Engineer: The target is an ArsR family transcriptional regulator from Leptonema illini.

Target sequence: MFAFLEGLKSMGVPKTEEFNRQQNELAAMARALASPSRVAILEFIYDRDNCTCSEIVDRLPLAQATISRHLKELKENGLIEGRASGTSVLYSINRKKWDLCRARFERFFRR

Starting minibinder: MDDDDDEDEEIARKALKAALKRWEQVMKEAEELLSSSSSDDDDNNGGIIQMILEAEFAVAFAVFAYFLFRDRRRRKKKG

The predicted pose of the binder on its target:
Amino acid sequence: MFAFLEGLKSMGVPKTEEFNRQQNELAAMARALASPSRVAILEFIYDRDNCTCSEIVDRLPLAQATISRHLKELKENGLIEGRASGTSVLYSINRKKWDLCRARFERFFRR
Amino acid sequence: MDDDDDEDEEIARKALKAALKRWEQVMKEAEELLSSSSSDDDDNNGGIIQMILEAEFAVAFAVFAYFLFRDRRRRKKKG
Repeated sequence: MFAFLEGLKSMGVPKTEEFNRQQNELAAMARALASPSRVAILEFIYDRDNCTCSEIVDRLPLAQATISRHLKELKENGLIEGRASGTSVLYSINRKKWDLCRARFERFFRR
Repeated sequence: MDDDDDEDEEIARKALKAALKRWEQVMKEAEELLSSSSSDDDDNNGGIIQMILEAEFAVAFAVFAYFLFRDRRRRKKKG
């Protein structure tokens, strides 16, 4: 816990806004993952590998509008992908982004 | 031989659930502090923001750990 706080405060690299941008992106990713509903949606998509919003609505105790909003947030953060299939969208895990983000979080905590 | 992977996944799942529960408590406490505090106290707001970031990062770490162990289990089952 103290190492986490020290990492945030001690990461003073005053010369580059690019470093601050990377920290902000990591924080946005963490915020996107900090939701029991979004974690449940991710778990479902991870298991099914290509599913529609309707399939998620049928499984989870959440309103369709709520699930749609969560899917949009996860997609905007790059954690999931949407692919048009007829009149529906098929959602899947963005494996490349997922692995990249995992490595960034692991590196951040190991420092 | 690889039965330890099932235990690791379960431990990670419980850690994720605990991290989310702690995050909910932190957000509730932060909301109460922000709504009752003066807007003049930037140092207090900085401490609240740090507390929120810590909780969110803890959830993110637990999420990635949980799904990593699920991937390892599924790869071994296929291979």

Analyst: Every structure and binding effect here is predicted by computation, not measured in a laboratory.

Engineer: Compared with the start, does E56F+F61S+L68W improve predicted binding?

Analyst: No, it declines sharply. In the binder's second helix, E56 forms a salt bridge with target R31, F61 rests on target F109, and L68 on target R102. The variant has no reliable pose, so no single swap can be blamed. The start remains the running best.

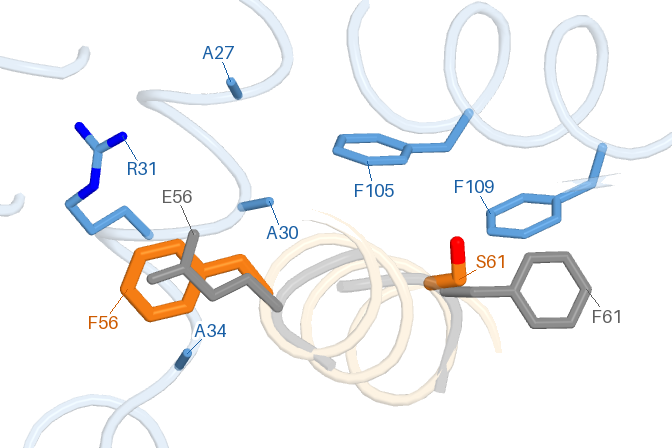
E56F and F61S overlaid on the earlier pose near target A30, R31, A34 and F109, with old side chains gray, new ones orange and target residues blue. Only one of the repeated predictions is pictured each time, with dashes for its possible hydrogen bonds; the text follows the consensus of the predictions, so the two can differ.

Engineer: Is W23H a predicted upgrade or downgrade?

Analyst: Neither, so it is not kept. In the first helix, tryptophan covers target A34, S35 and P36, while the smaller histidine reaches only A34. Binder F57 also loses target F109, but new contacts may compensate, including binder L20 with target A34.

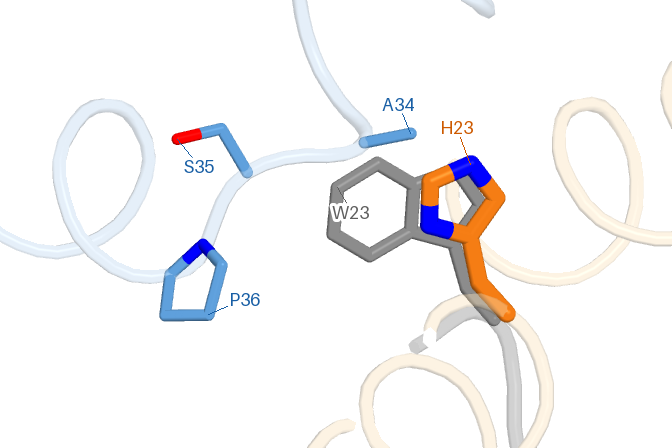
W23H beside target A34, S35 and P36.

Engineer: Label L16Q+E56I+R70K as a predicted gain, loss or neutral.

Analyst: A large loss. Binder L16 only grazes target V39, whereas E56 lies against target A30, R31 and A34, and R70 pairs with target E43 and D47. Isoleucine cannot pair with R31, which may matter, but no dependable pose emerges to show it.

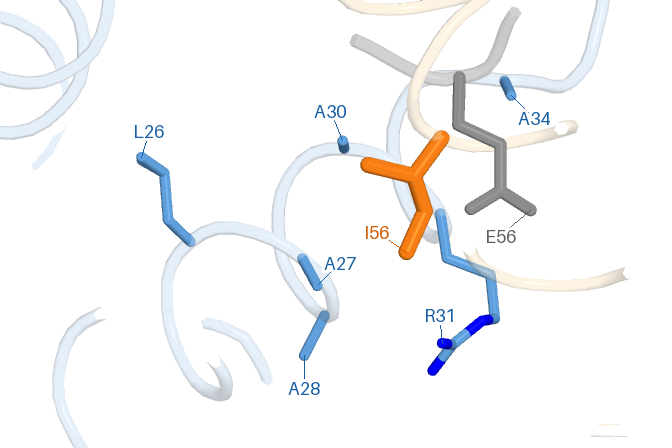
E56I overlaid on the earlier pose near target A30, R31 and A34.

Engineer: Is F61K predicted to strengthen or weaken binding?

Analyst: To strengthen it, making this the running best. Lysine still lies against target F109, and binder V63 gains target L33. Its long carbon stem may preserve the packing while its charged tip faces water, though the contacts don't fully explain the gain.

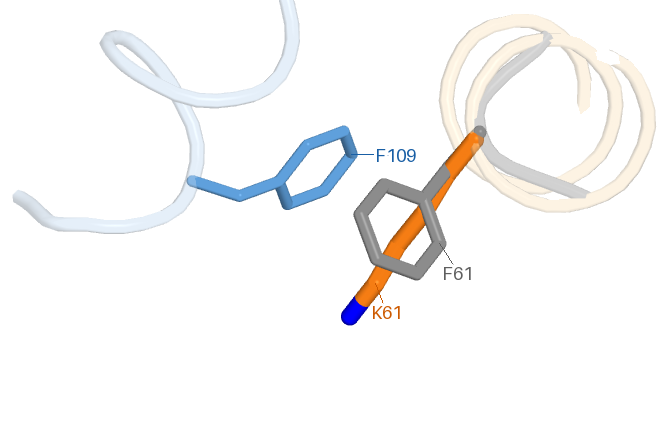
F61K beside target F109.

Engineer: Suppose E56P+F57V+F67Q were present. Would the modelled binder be poorer?

Analyst: Yes, far poorer, with no credible pose. Binder F57 normally nestles among target L26, A27, A30, F105, F108 and F109, and binder F67 against target L42, E43, Y46 and W98. Losing both rings probably empties these largely hydrophobic patches, and proline may disrupt the helix.

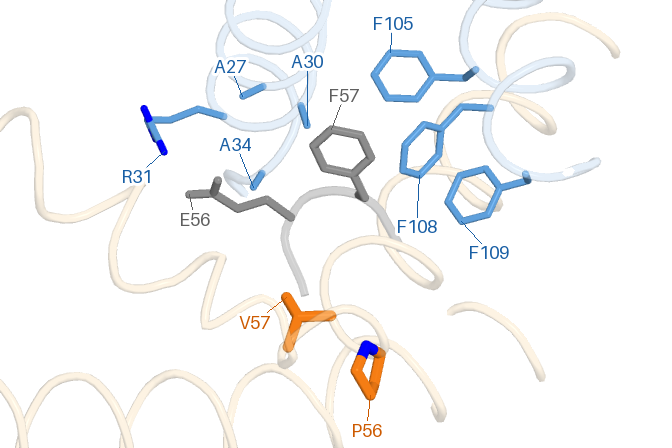
F57V and E56P overlaid on the earlier pose near target A30, R31, F105, F108 and F109.

Engineer: Does R13K improve predicted binding over the running best?

Analyst: No, it is on a par and is not kept. This first-helix position stays positive, and neither side chain holds a lasting contact with the target.

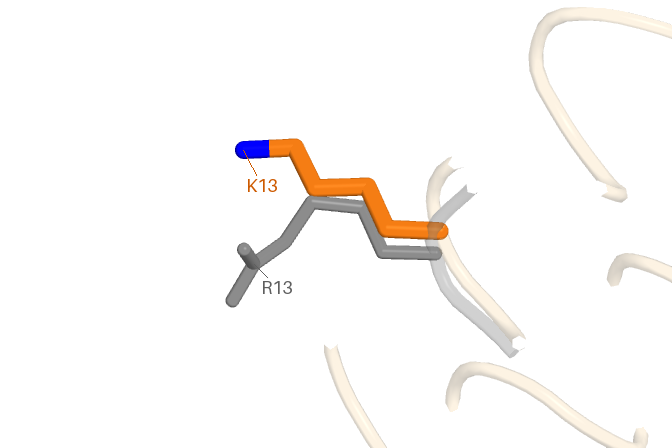
R13K, with no target residue near enough to draw.

Engineer: Is E24D an expected upgrade or downgrade?

Analyst: A sideways move, also set aside. The first-helix glutamate just brushes target P36. The shorter aspartate loses that touch, apparently at little cost.

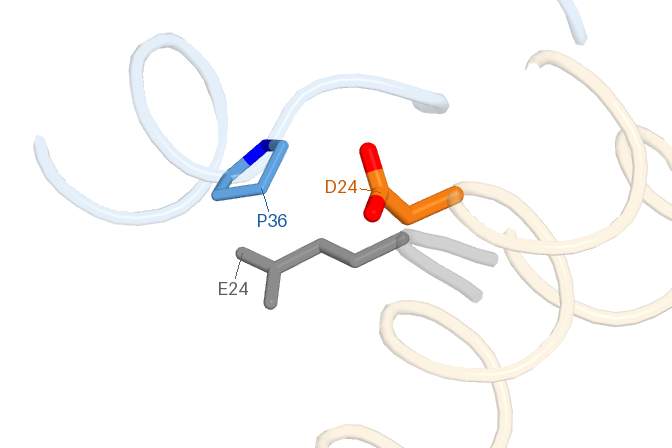
E24D near target P36.

Engineer: Is E56K+F57L+F67K a computed gain, loss or neutral?

Analyst: A large loss, without a trustworthy pose. Binder K56 would face the like-charged target R31, L57 offers target F105 and F108 less surface, and K67 brings charge toward target L42 and W98. Any of these could contribute.

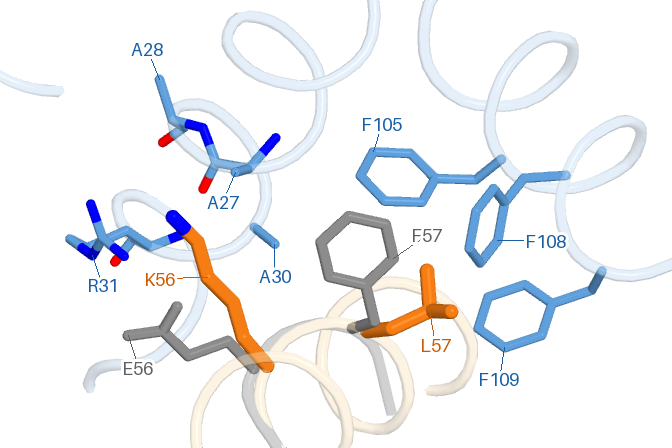
F57L and E56K overlaid on the earlier pose near target R31, F105, F108 and F109.

Engineer: Should R70K+D71A+G79Q strengthen or weaken predicted binding?

Analyst: Strengthen it, and all three swaps enter the running best. Binder K70 keeps the salt bridge to target D47, drops the one to E43 and settles against target Y46. Binder A71 gives up aspartate's side-chain hydrogen bond to Y46 and salt bridge to target R95, but has a backbone hydrogen bond with Y46. The binder's terminal residue 79 stays free either way. A better fit around Y46 is plausible, though no swap is isolated.

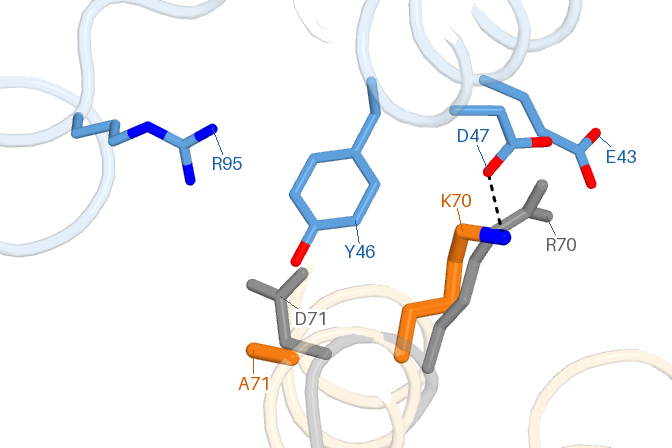
R70K and D71A beside target E43, Y46, D47 and R95.

Engineer: With F57M+F64S+F67W, would the predicted binder be poorer?

Analyst: Yes, much poorer, and its placement is uncertain. Binder F64 sits among target L33, W98, C101, R102 and F105, a space serine is probably too small and polar to fill. The flanking phenylalanines change too, so the cause is unresolved.

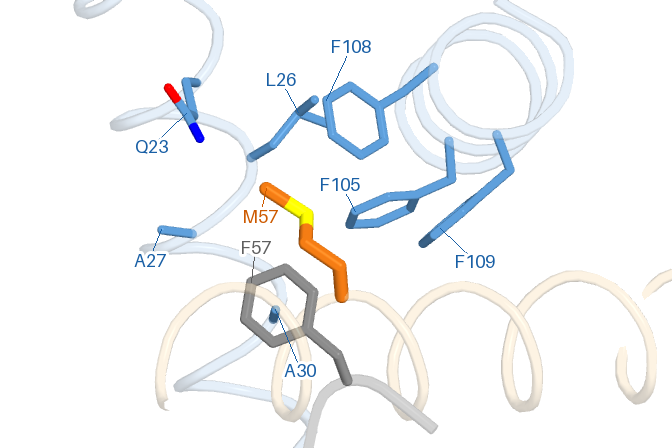
F57M near target L26, A30, F105, F108 and F109.

Engineer: Against the running best, does S38L+L53S+L68S improve modelled binding?

Analyst: No, it is level, and nothing carries forward. Binder loop position 38 stays clear of the target, position 53 loses a faint touch on target L8, and position 68 skims target R102 as either leucine or serine. These leucines seem peripheral.

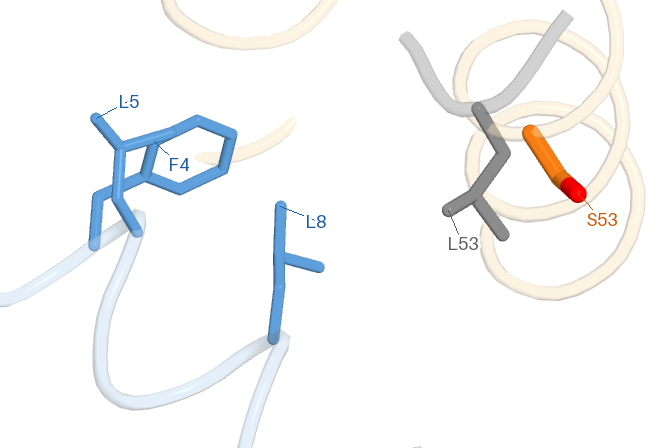
L53S near target F4, L5 and L8.

Engineer: Is E56Q+F57M+K61L a predicted upgrade or downgrade?

Analyst: A steep downgrade. Binder Q56 retains glutamate's neighbours and L61 still meets target F109, but M57 loses target A27 and A30. Binder W23 also slips off target P36. Flexible methionine may fill the hollow less well than a flat ring, although the lost charges at 56 and 61 could also matter.

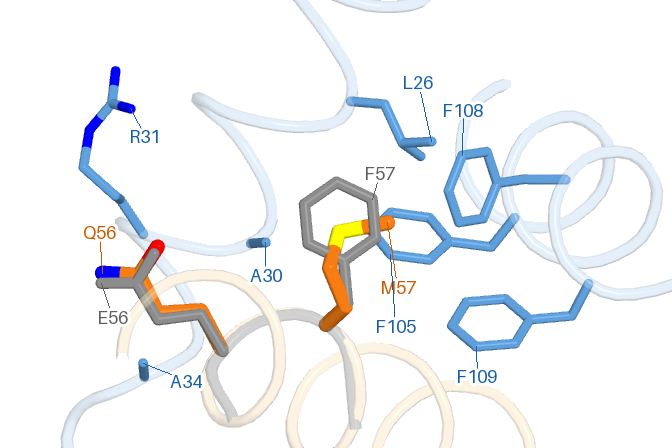
F57M and E56Q beside target L26, A30, R31, F105 and F109.

Engineer: Label L20E+Y66W+R74H as an expected gain, loss or neutral.

Analyst: A large loss. Binder E20 keeps target P36 but loses the hydrophobic V39. Binder W66 still leans on target E43, without tyrosine's hydrogen bond. Binder H74 loses arginine's packing on target Y46 and its hydrogen bonds to the backbone of Y46 and D47. Together these seem to outweigh new packing by binder A60 and V63.

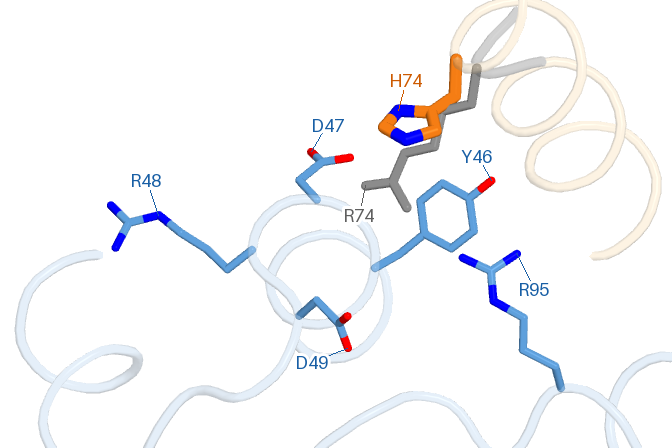
R74H near target Y46, D47 and R95.

Engineer: Is E54W+A60I+R74W predicted to strengthen or weaken binding?

Analyst: To weaken it greatly, leaving no convincing pose. Binder E54 has no stable partner, but A60 fits against target A30 and F105, where branched isoleucine may be too bulky. Tryptophan at 74 is also unlikely to reproduce arginine's hydrogen bonds.

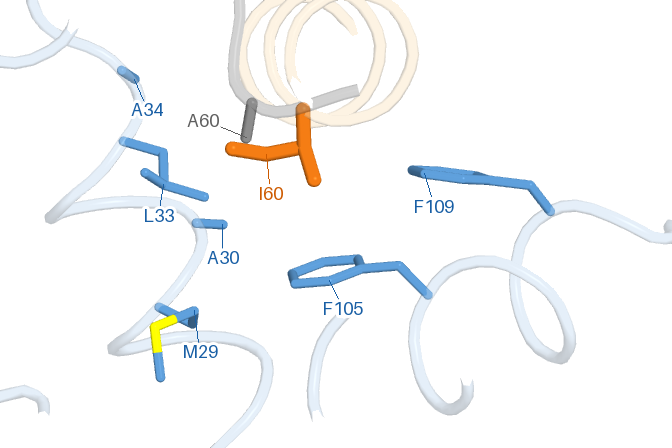
A60I near target A30, L33 and F105.

Engineer: Suppose L16F+L20A+F57L were present. Would predicted binding be poorer?

Analyst: Yes, far poorer, and the pose is unreliable. The swaps enlarge binder L16 beside target V39, shorten binder L20 over target P36 and V39, and remove the ring at 57. Thinner hydrophobic packing from both helices is a possible cause.

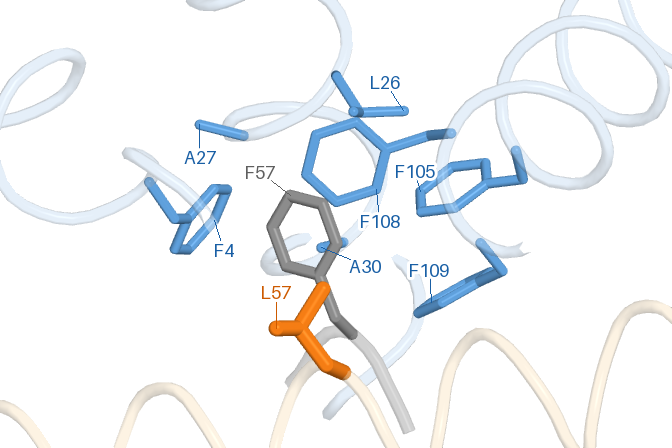
F57L near target F4, L26, F105, F108 and F109.

Engineer: On the current running best, does R13K improve predicted binding?

Analyst: No, it is again on a par and is left out. This time lysine forms a salt bridge with target E43, where arginine has no steady partner. An added ion pair need not help, perhaps because water competes for both charges.

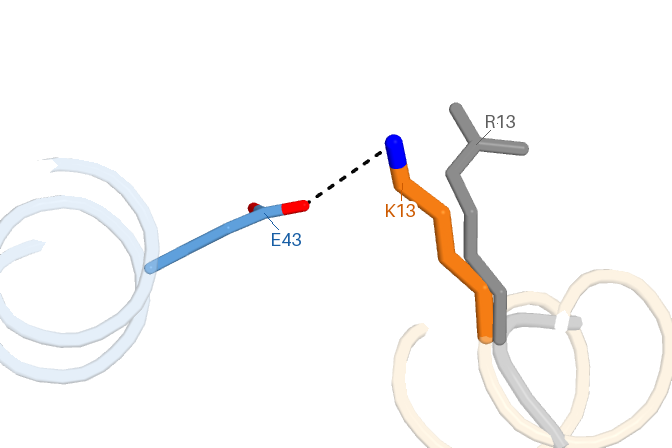
R13K beside target E43.

Engineer: Is A12L+W23H+A71D a predicted upgrade or downgrade?

Analyst: An upgrade, and the new running best. Binder position 12 stays out of contact, and H23 keeps only target A34, while binder L20 spreads onto target A34 and S35. Restoring binder D71 recovers the side-chain hydrogen bond to target Y46 and the salt bridge to target R95. Binder R13 also pairs with target E43. W23H alone was neutral earlier, so aspartate is a plausible contributor, but its effect is not isolated.

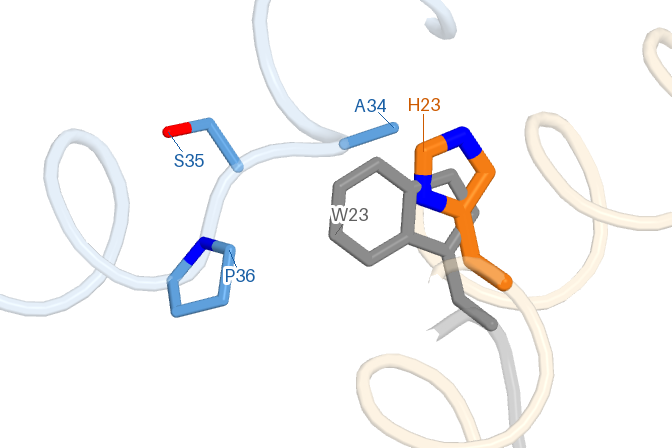
W23H beside target A34, S35 and P36.

Engineer: Which design is best overall?

Analyst: That one, carrying A12L+W23H+F61K+R70K+G79Q relative to the start. It is predicted to bind far better, with a confidently modelled interface.

Final sequence: MDDDDDEDEEILRKALKAALKRHEQVMKEAEELLSSSSSDDDDNNGGIIQMILEAEFAVAKAVFAYFLFKDRRRRKKKQ

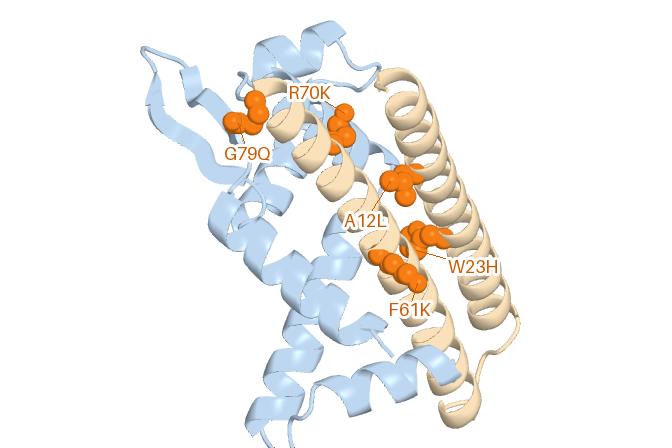
The final complex, with the target pale blue, the binder pale orange and side chains that differ from the start as orange spheres.

Engineer: What does this target want from a binder?

Analyst: The predictions favor a helix with phenylalanines at 57, 64 and 67, covering the target's hydrophobic surface from F108 and F109 through F105 to W98 and Y46. Binder A60 fits closely between the first two rings, and L20 on the other helix covers target P36 and V39.

Around that core, they favor complementary polar groups: binder E56 for target R31, Y66 and R13 for target E43, K70 for target D47, D71 for target Y46 and R95, and R74 for target Y46 and D49. Lysine at binder position 61, beside target F109, is the only swap predicted to help on its own. Binder positions 23, 24, 38, 53 and 68 tolerate the changes tried.

The predictions argue against replacing the core phenylalanines, enlarging A60, or giving up L20, E56, Y66 or R74. Those swaps all come in combinations, so each warning remains an inference.